The target is a helix-turn-helix domain-containing protein from Xanthomonas phaseoli, possibly just one domain of it. The site in question takes in several helical stretches, the loops beside them and the C-terminal tail.

Target sequence: MPSRPARARPPSKARLVFAANVKNARREQDLLQKDLHERTGLSLAYLSDVERGKANISIDNADLIARALGRPLHQLLNPCQQQLQTDPP

The binder is a nanobody (VHH), which starts as: EVQLVESGGGLVQTGDSLRLSCAASGSDYDFQYMAWFRQAPGKQRELVARVRLGGKTKYADFAKVRFTISRDTAKQTVYLQMSSLRPEDTAVYYCAVVQADRRYWGQGTQVTVSS

In silico complex, binder last:
């Protein structure tokens, strides 16, 4: 039998946190994945993989997404997000 | 640093229209939303309208029929079209934007509506 490739590293907690935060921030801004595609140049398939935690995203691509969402990248990596600010008081 | 420049205020008559503009600069990020507030003498500052990146709007009840908010993301500018102005609309109108969960305010522009 062909040998299995070297064991793939399981998705990091940071990747899963980023995936969830990107999806939530996009929805809070009423953006479709298509809108992120247009704003970042990243393909729809790639953006779908990012939001499902299937993409091993580079820092530069993560920053492109952060800029398009109006959020600093460190916020999208923070697992302790309570609630994204939506409206002024 | 984010800077906001408001314009378009002034003295007008009841029934007139005005268009307020607010240009934002100094940010590498898109703004999560842009908004207009107003503050009449002796009253608390109140939301007039806001618009998100995706274009969804929210209006205060007094503004729903007579005012329209819009934004031009390429220019990072937000507008407030005010129609059928009344003396009770007299206030300082403030632009506000949110980016990176921080809110920034403009200096305000006076709108005065005479009877």
């Amino acid at each position: 039998m062909p040998s299995r490739p070297a064991r793939a590293r399981p998705p990091s907690k940071a990747r899963l946190v980023f995936a969830a935060n990107v999806k939530n921030a996009r929805r809070e801004q009423d953006l479709l994945q298509k809108d992120l595609h247009e704003r970042t140049g990243l393909s729809l398939a790639y953006l779908s993989d990012v939001e499902r935690g299937k993409a091993n995203i580079s820092i530069d691509n993560a920053d492109l997404i952060a800029r398009a969402l109006g959020r600093p990248l460190h916020q999208l990596l923070n697992p302790c997000q309570q609630q994204l600010q939506t409206d002024p008081p | 640093e984010v800077q906001l420049v408001e314009s378009g205020g002034g003295l007008v008559q009841t029934g007139d229209s005005l268009r307020l503009s607010c240009a934002a600069s100094g940010s590498d990020y898109d703004f999560q939303y842009m908004a207009w507030f107003r503050q009449a003498p002796g009253k608390q500052r109140e939301l007039v309208a806001r618009v998100r990146l995706g274009g969804k709007t929210k209006y205060a009840d007094f503004a729903k029929v007579r005012f329209t908010i819009s934004r031009d993301t390429a220019k990072q500018t937000v507008y407030l079209q005010m129609s059928s102005l009344r003396p009770e609309d007299t206030a300082v109108y403030y632009c506000a934007v949110v980016q990176a969960d921080r809110r920034y305010w403009g200096q305000g522009t006076q709108v005065t509506v005479s009877s």

Every effect on binding described here is a computed judgement of a modelled interface, and neither structures nor outcomes are measured. Numbering runs sequentially along each chain, without an antibody scheme. Mutations are always in the binder, and each variant is built on the working design, meaning the best so far.

What does Ala100Phe do in CDR3 of the starting design, which has no reliable placement on the target and so no contacts to assign to Ala100?

Prediction: The mutation is predicted to weaken binding and is dropped. The nanobody still lacks a settled position, so contacts cannot explain the result.

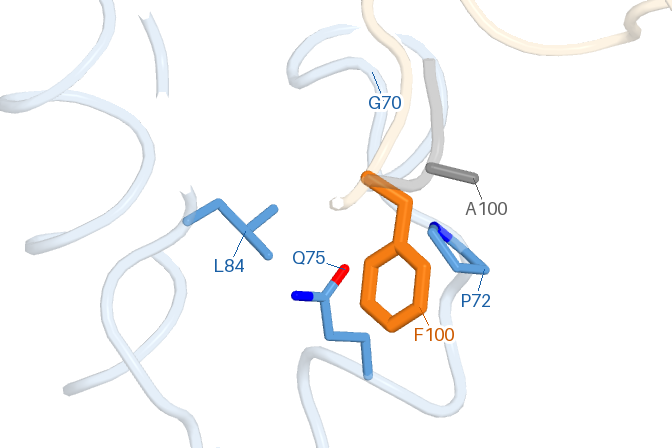
Ala100Phe near target Gly70, Pro72, Gln75 and Leu84, with the old side chain gray, the new one orange and target residues blue. In every panel, a dashed line is a polar contact in that particular model; the description keeps to bonds found in a majority of the models.

What about Arg52Asn in CDR2, where the arginine likewise has no defined partners?

Prediction: This is predicted to strengthen binding greatly, and the variant becomes the working design. The nanobody now docks convincingly, with Asn52 lying against target Gln29 and hydrogen bonding to its backbone and to target Asp30. A short, neutral amide probably fits this helix end better than a long, charged arginine.

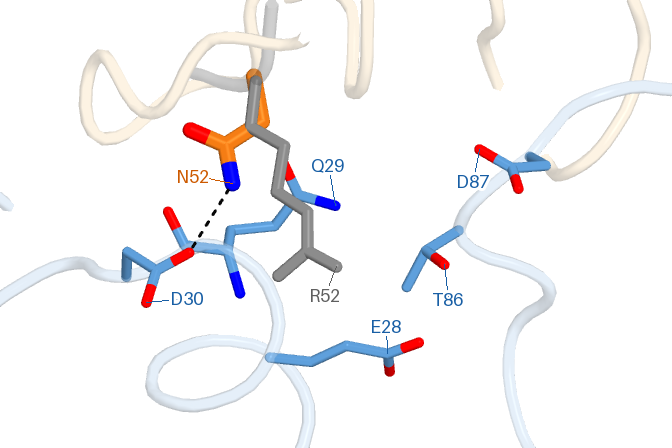
Arg52Asn with target Glu28, Gln29 and Asp30.

Binder Tyr29 in CDR1 rests against target Ala66, Arg67, Gly70, Arg71 and Pro72, while Asp101 in CDR3 meets target Leu84. What follows from Tyr29Met with Asp101Gly?

Prediction: Binding is predicted to weaken sharply, and the docking becomes uncertain. Losing a broad aromatic ring could be responsible, as could a CDR3 loosened by glycine, but the pair does not separate them.

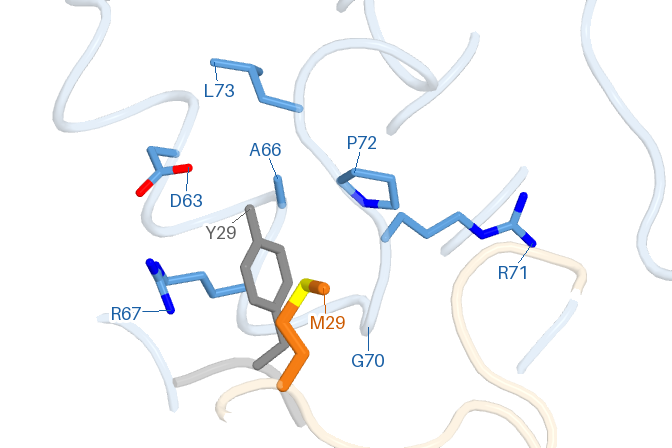
Tyr29Met with target Ala66, Arg67, Gly70, Arg71 and Pro72.

How does Asp28Ser fare, replacing a CDR1 aspartate that lies against target Arg67 and forms a salt bridge with it?

Prediction: It is predicted to weaken binding greatly. Ser28 hydrogen bonds to that arginine but cannot match its charge, the likely cost. Elsewhere, binder Asp30 loses touch with target Ala68, while binder Phe37 gains contact with target Pro88.

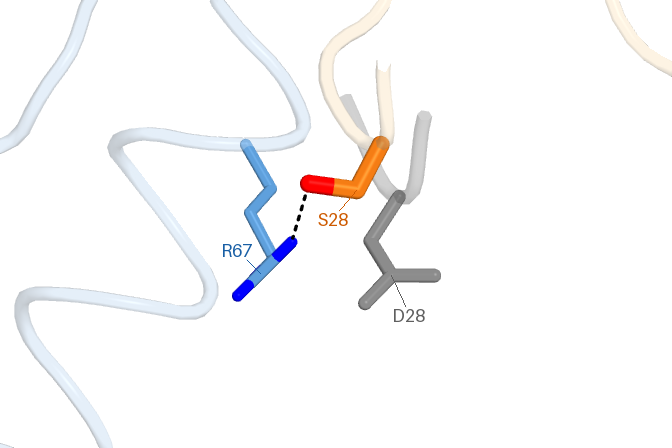
Asp28Ser beside target Arg67.

Binder Met34 in CDR1 makes no consistent contact with the target. What is the effect of Met34Ala?

Prediction: A large weakening is predicted, and the nanobody can no longer be placed reliably. This position usually points into the core of the fold, so shrinking it may undermine the support for the binding loops.

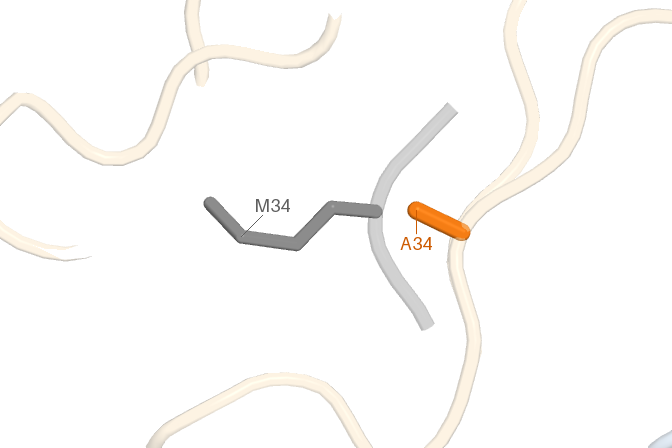
Met34Ala, with no target residue close enough to draw.

What happens with Tyr33His and Arg103Thr together, when the CDR1 tyrosine only grazes target Gln29 and Thr86 and the CDR3 arginine leans on target Pro89?

Prediction: The pair is predicted to weaken binding. His33 meets target Thr86 and hydrogen bonds to its backbone, and Thr103 touches target Pro88 and Pro89, but binder Asp30 parts from target Ala68. The added tail contacts do not explain the decline, and neither mutation can be blamed alone.

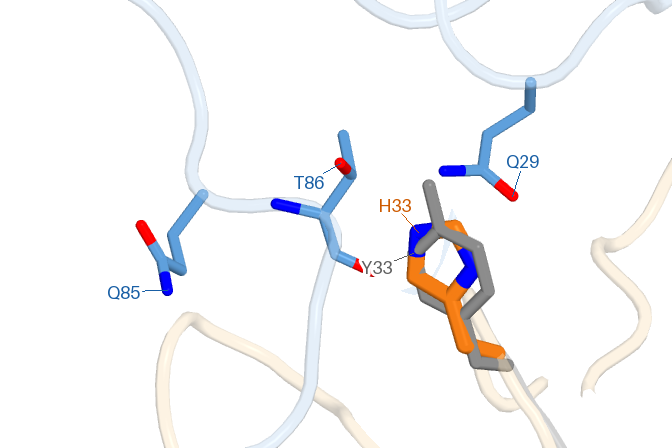
Tyr33His with target Gln29, Gln85 and Thr86.

And Tyr29Phe with Tyr33Arg, changing both the tyrosine on the target patch from Ala66 to Pro72 and the one brushing target Gln29 and Thr86?

Prediction: Together they are predicted to weaken binding severely, leaving no trustworthy docking. The first removes a hydroxyl and the second trades a ring for a positive charge, and either could be the cause.

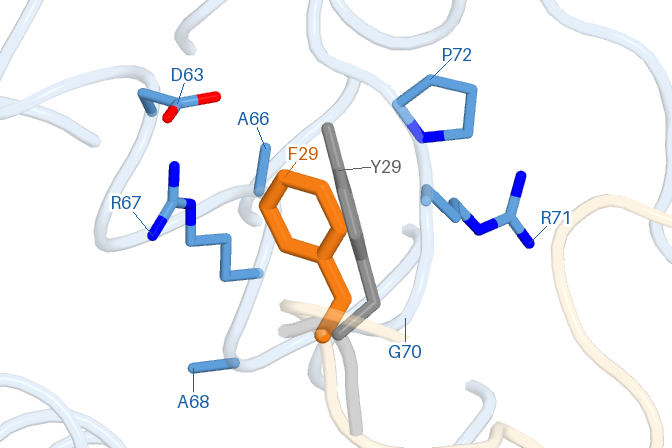
Tyr29Phe laid onto the earlier design's pose, near target Asp63, Ala66, Arg67 and Pro72.

What does Tyr33Thr do alone, given how lightly the tyrosine touches target Gln29 and Thr86?

Prediction: Binding is predicted to weaken greatly. Thr33 just reaches target Gln29, and binder Asp30 loses its contact with target Ala68. The ring may matter more for shaping CDR1 than for anything it touches directly.

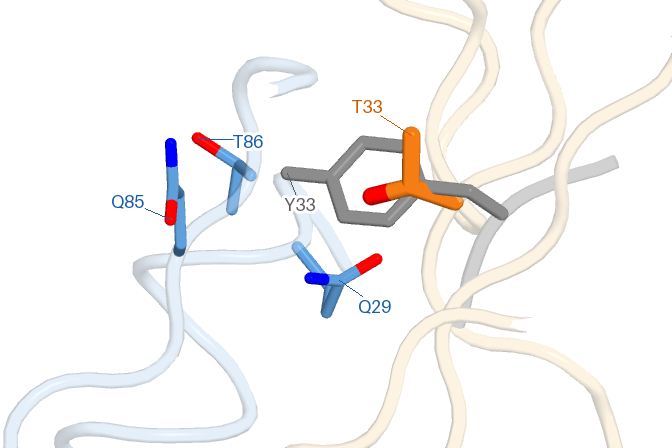
Tyr33Thr with target Gln29, Gln85 and Thr86.

Binder Asn52 hydrogen bonds to target Asp30 and to the backbone of target Gln29. How does Asn52Lys compare?

Prediction: Lysine is predicted to weaken binding, so asparagine stays. Lys52 still touches target Gln29, forms a salt bridge with target Asp30 and shifts its hydrogen bond to the backbone of target Glu28. As with the original arginine, a long cation seems to suit this spot less well than a compact amide, even with an acid nearby.

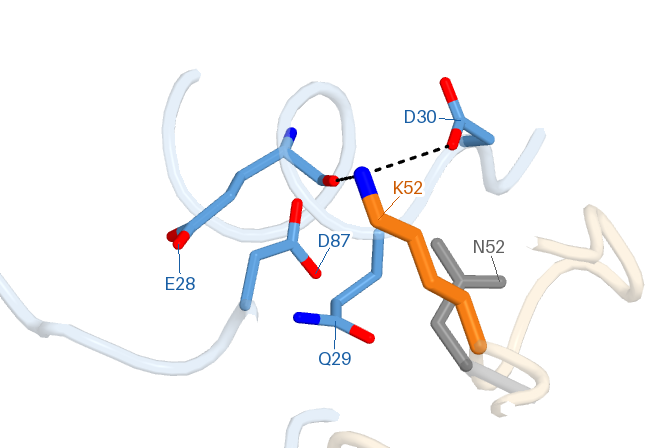
Asn52Lys with target Glu28, Gln29, Asp30 and Asp87.

In CDR3, Val98 contacts target Pro88, while Ala100 touches target Pro72 and shares a backbone hydrogen bond with target Gly70. What comes of Val98Asn plus Ala100Phe?

Prediction: The pair is predicted to strengthen binding, and both mutations join the working design. Phe100 spreads over target Gly70, Arg71 and Pro72, while Asn98 only skims target Gln85 and Pro88. Binder Gln32 gains a hydrogen bond to the backbone of target Leu69, and binder Arg50 reaches target Asp87, though binder Asp30 leaves target Ala68.

The ring's wider coverage is a plausible reason, but neither mutation is isolated here. Ala100Phe may have fared differently in the starting design because Asn52 or Asn98 was missing.

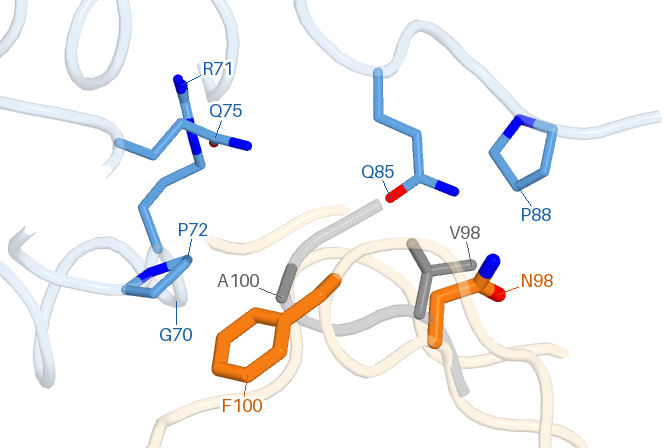
Ala100Phe and Val98Asn with target Gly70, Arg71, Pro72, Gln85 and Pro88.

What does Gly54Phe do in CDR2, where the glycine's backbone hydrogen bonds to that of target Gln29?

Prediction: It is predicted to weaken binding drastically, and the complex has no dependable arrangement. Such a close approach between backbones probably leaves no room for a ring.

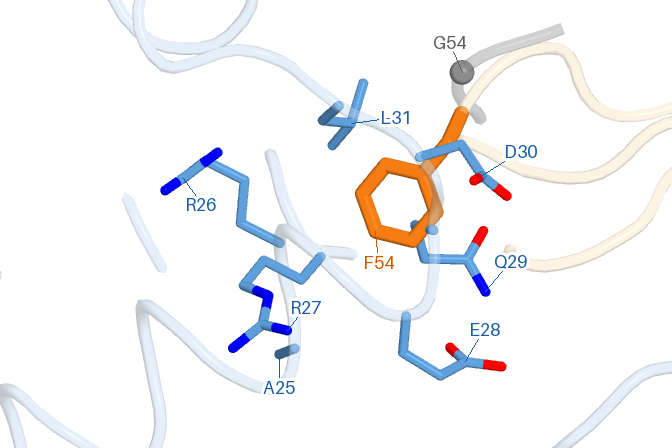
Gly54Phe laid onto the earlier design's pose, beside target Ala25 through Leu31.

With binder Phe100 covering target Gly70, Arg71 and Pro72, what is the effect of Phe100Lys?

Prediction: Much weaker binding is predicted, with the nanobody's position again in doubt. Lysine lacks the flat face that seems to suit this loop, and its charge may be unwelcome near target Arg71.

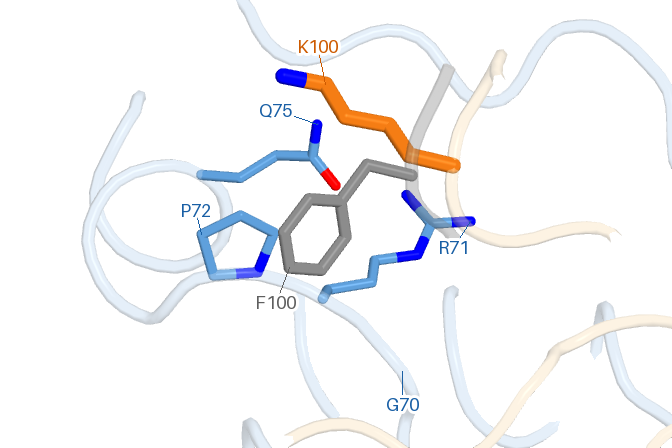
Phe100Lys with target Gly70, Arg71, Pro72 and Gln75.

Binder Asp30 in CDR1 has a salt bridge to target Arg39 and a backbone-to-backbone hydrogen bond with target Arg67. How does Asp30Ser fare?

Prediction: Serine is predicted to strengthen binding and is carried forward. The backbone bond remains and the salt bridge goes, so the contacts alone do not explain the gain. Perhaps a small neutral group costs less to draw out of water than a carboxylate does.

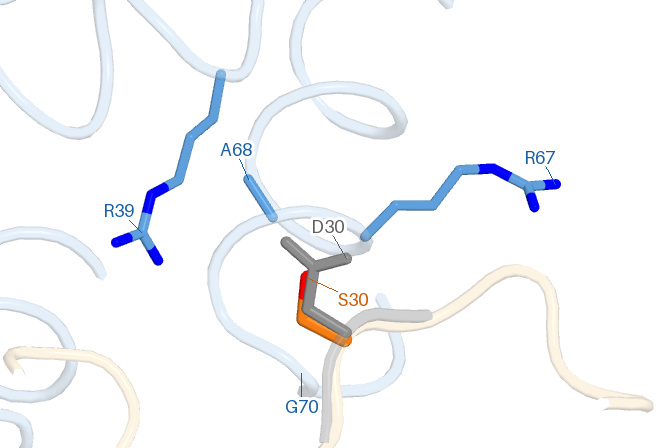
Asp30Ser with target Arg39, Arg67, Ala68 and Gly70.

What about Asp101Glu, lengthening a CDR3 acid that now only brushes target Leu84?

Prediction: Binding is predicted to stay about the same, and the working design keeps aspartate. Glu101 makes a similarly faint contact with target Gln83, as might be expected when charge is conserved at the rim of an interface.

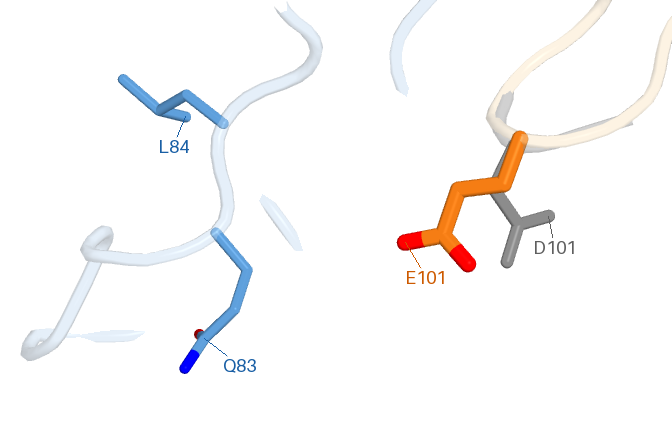
Asp101Glu with target Gln83 and Leu84.

What if Phe100Asn puts an amide where the binder's ring meets target Gly70, Arg71 and Pro72?

Prediction: This is predicted to weaken binding greatly. Of those partners, Asn100 keeps only Pro72. Binder Gln32 also loses its hold on target Leu69 and Gly70, and binder Arg103 leaves target Pro88. Since a neutral replacement fares badly too, the ring itself appears important, perhaps also for seating its neighbours.

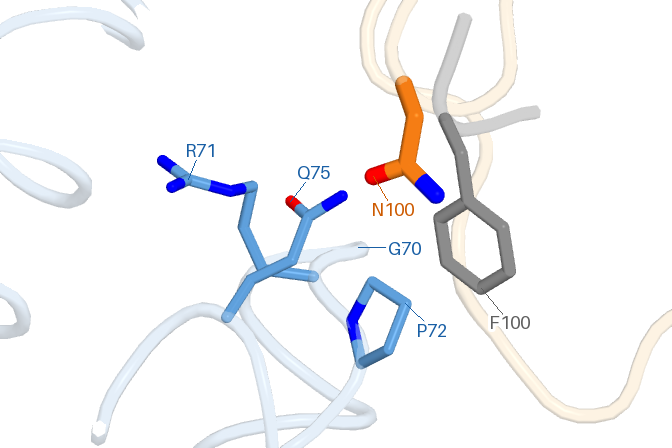
Phe100Asn with target Gly70, Arg71, Pro72 and Gln75.

Leu53 in CDR2 nestles among target Gln29, Leu31 and Leu69, its backbone hydrogen bonding to target Gln29 and Arg39. What does Leu53Ser do?

Prediction: Binding is predicted to weaken steeply. Ser53 still touches target Gln29 and bonds to target Arg39 through both backbone and side chain, but reaches neither leucine. Binder Gln32 and Arg103 lose the same contacts as in the previous variant. An added hydrogen bond apparently cannot replace burial of a hydrophobic side chain.

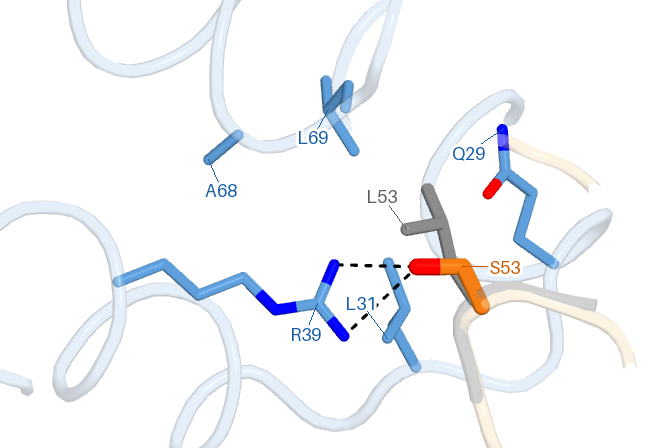
Leu53Ser with target Gln29, Leu31, Arg39 and Leu69.

How does Tyr29Asp fare, placing an acid where the binder's tyrosine spans target Ala66, Arg67, Gly70, Arg71 and Pro72?

Prediction: The mutation is predicted to weaken binding greatly. The new aspartate forms a salt bridge with target Arg67, but the broad packing disappears, along with the bond from binder Gln32 to target Leu69. Covering this patch seems to be worth more than pairing with its charge.

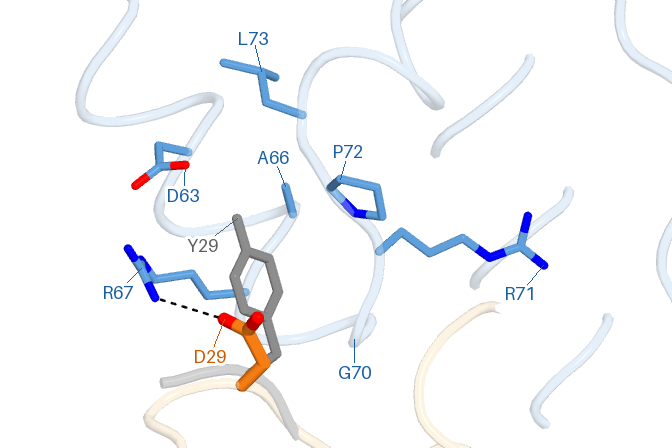
Tyr29Asp with target Ala66, Arg67, Gly70, Arg71 and Pro72.

What follows from Gly54Ser, adding a small side chain where the binder's backbone bonds to that of target Gln29?

Prediction: A large weakening is predicted. Ser54 hydrogen bonds to the backbone of target Gln29 and touches target Asp30, but the direct bond between backbones is gone. Taken with Gly54Phe, this suggests that the turn depends on glycine's small size or its unusual backbone freedom.

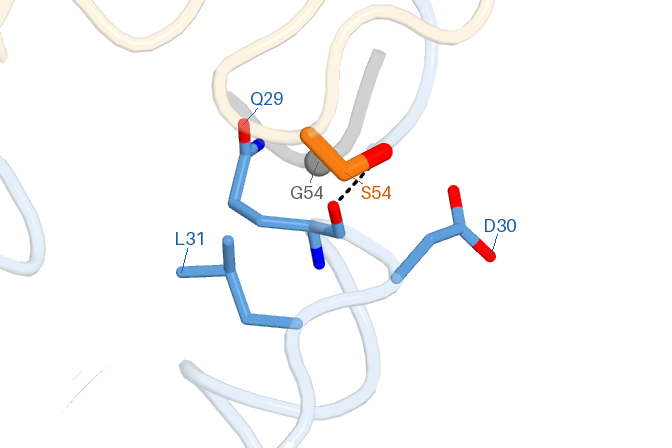
Gly54Ser with target Gln29, Asp30 and Leu31.

The best design overall carries Arg52Asn, Val98Asn, Ala100Phe and Asp30Ser. Its interface is modelled with confidence, and it is predicted to bind far more strongly than the starting design.

Final sequence: EVQLVESGGGLVQTGDSLRLSCAASGSDYSFQYMAWFRQAPGKQRELVARVNLGGKTKYADFAKVRFTISRDTAKQTVYLQMSSLRPEDTAVYYCAVNQFDRRYWGQGTQVTVSS

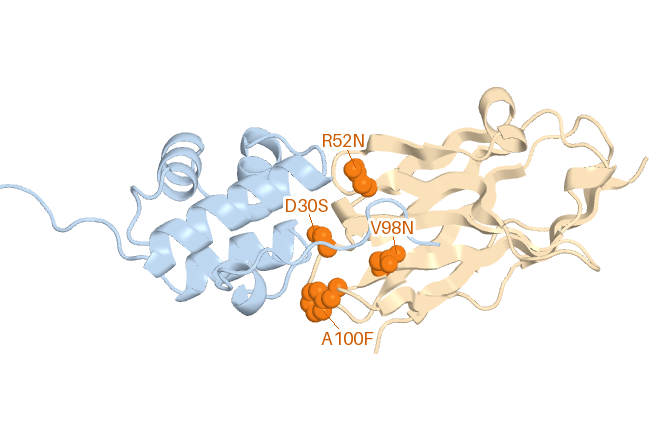
The whole final complex, with the target pale blue, the binder pale orange and side chains that differ from the start as orange spheres.

What, then, does this target want from a binder?

The predictions favor aromatic rings at binder positions 29 and 100, both lying on the target loop from Gly70 to Pro72, and an acid at binder position 28 to pair with target Arg67. In CDR2 they favor a compact amide at 52 facing target Gln29 and Asp30, a hydrophobic leucine at 53 against target Leu31 and Leu69, and glycine at 54 for a close meeting of backbones. In CDR1 they prefer serine to aspartate at 30, and they favor keeping Tyr33 and Met34, probably as structural support. Binder position 101 accepts either acid.

The predictions argue against long cations at binder position 52, added side chains at 54 and trimming residues merely because they make little contact. They also disfavor giving up aromatic or hydrophobic packing for a polar group, even one that adds a hydrogen bond or salt bridge.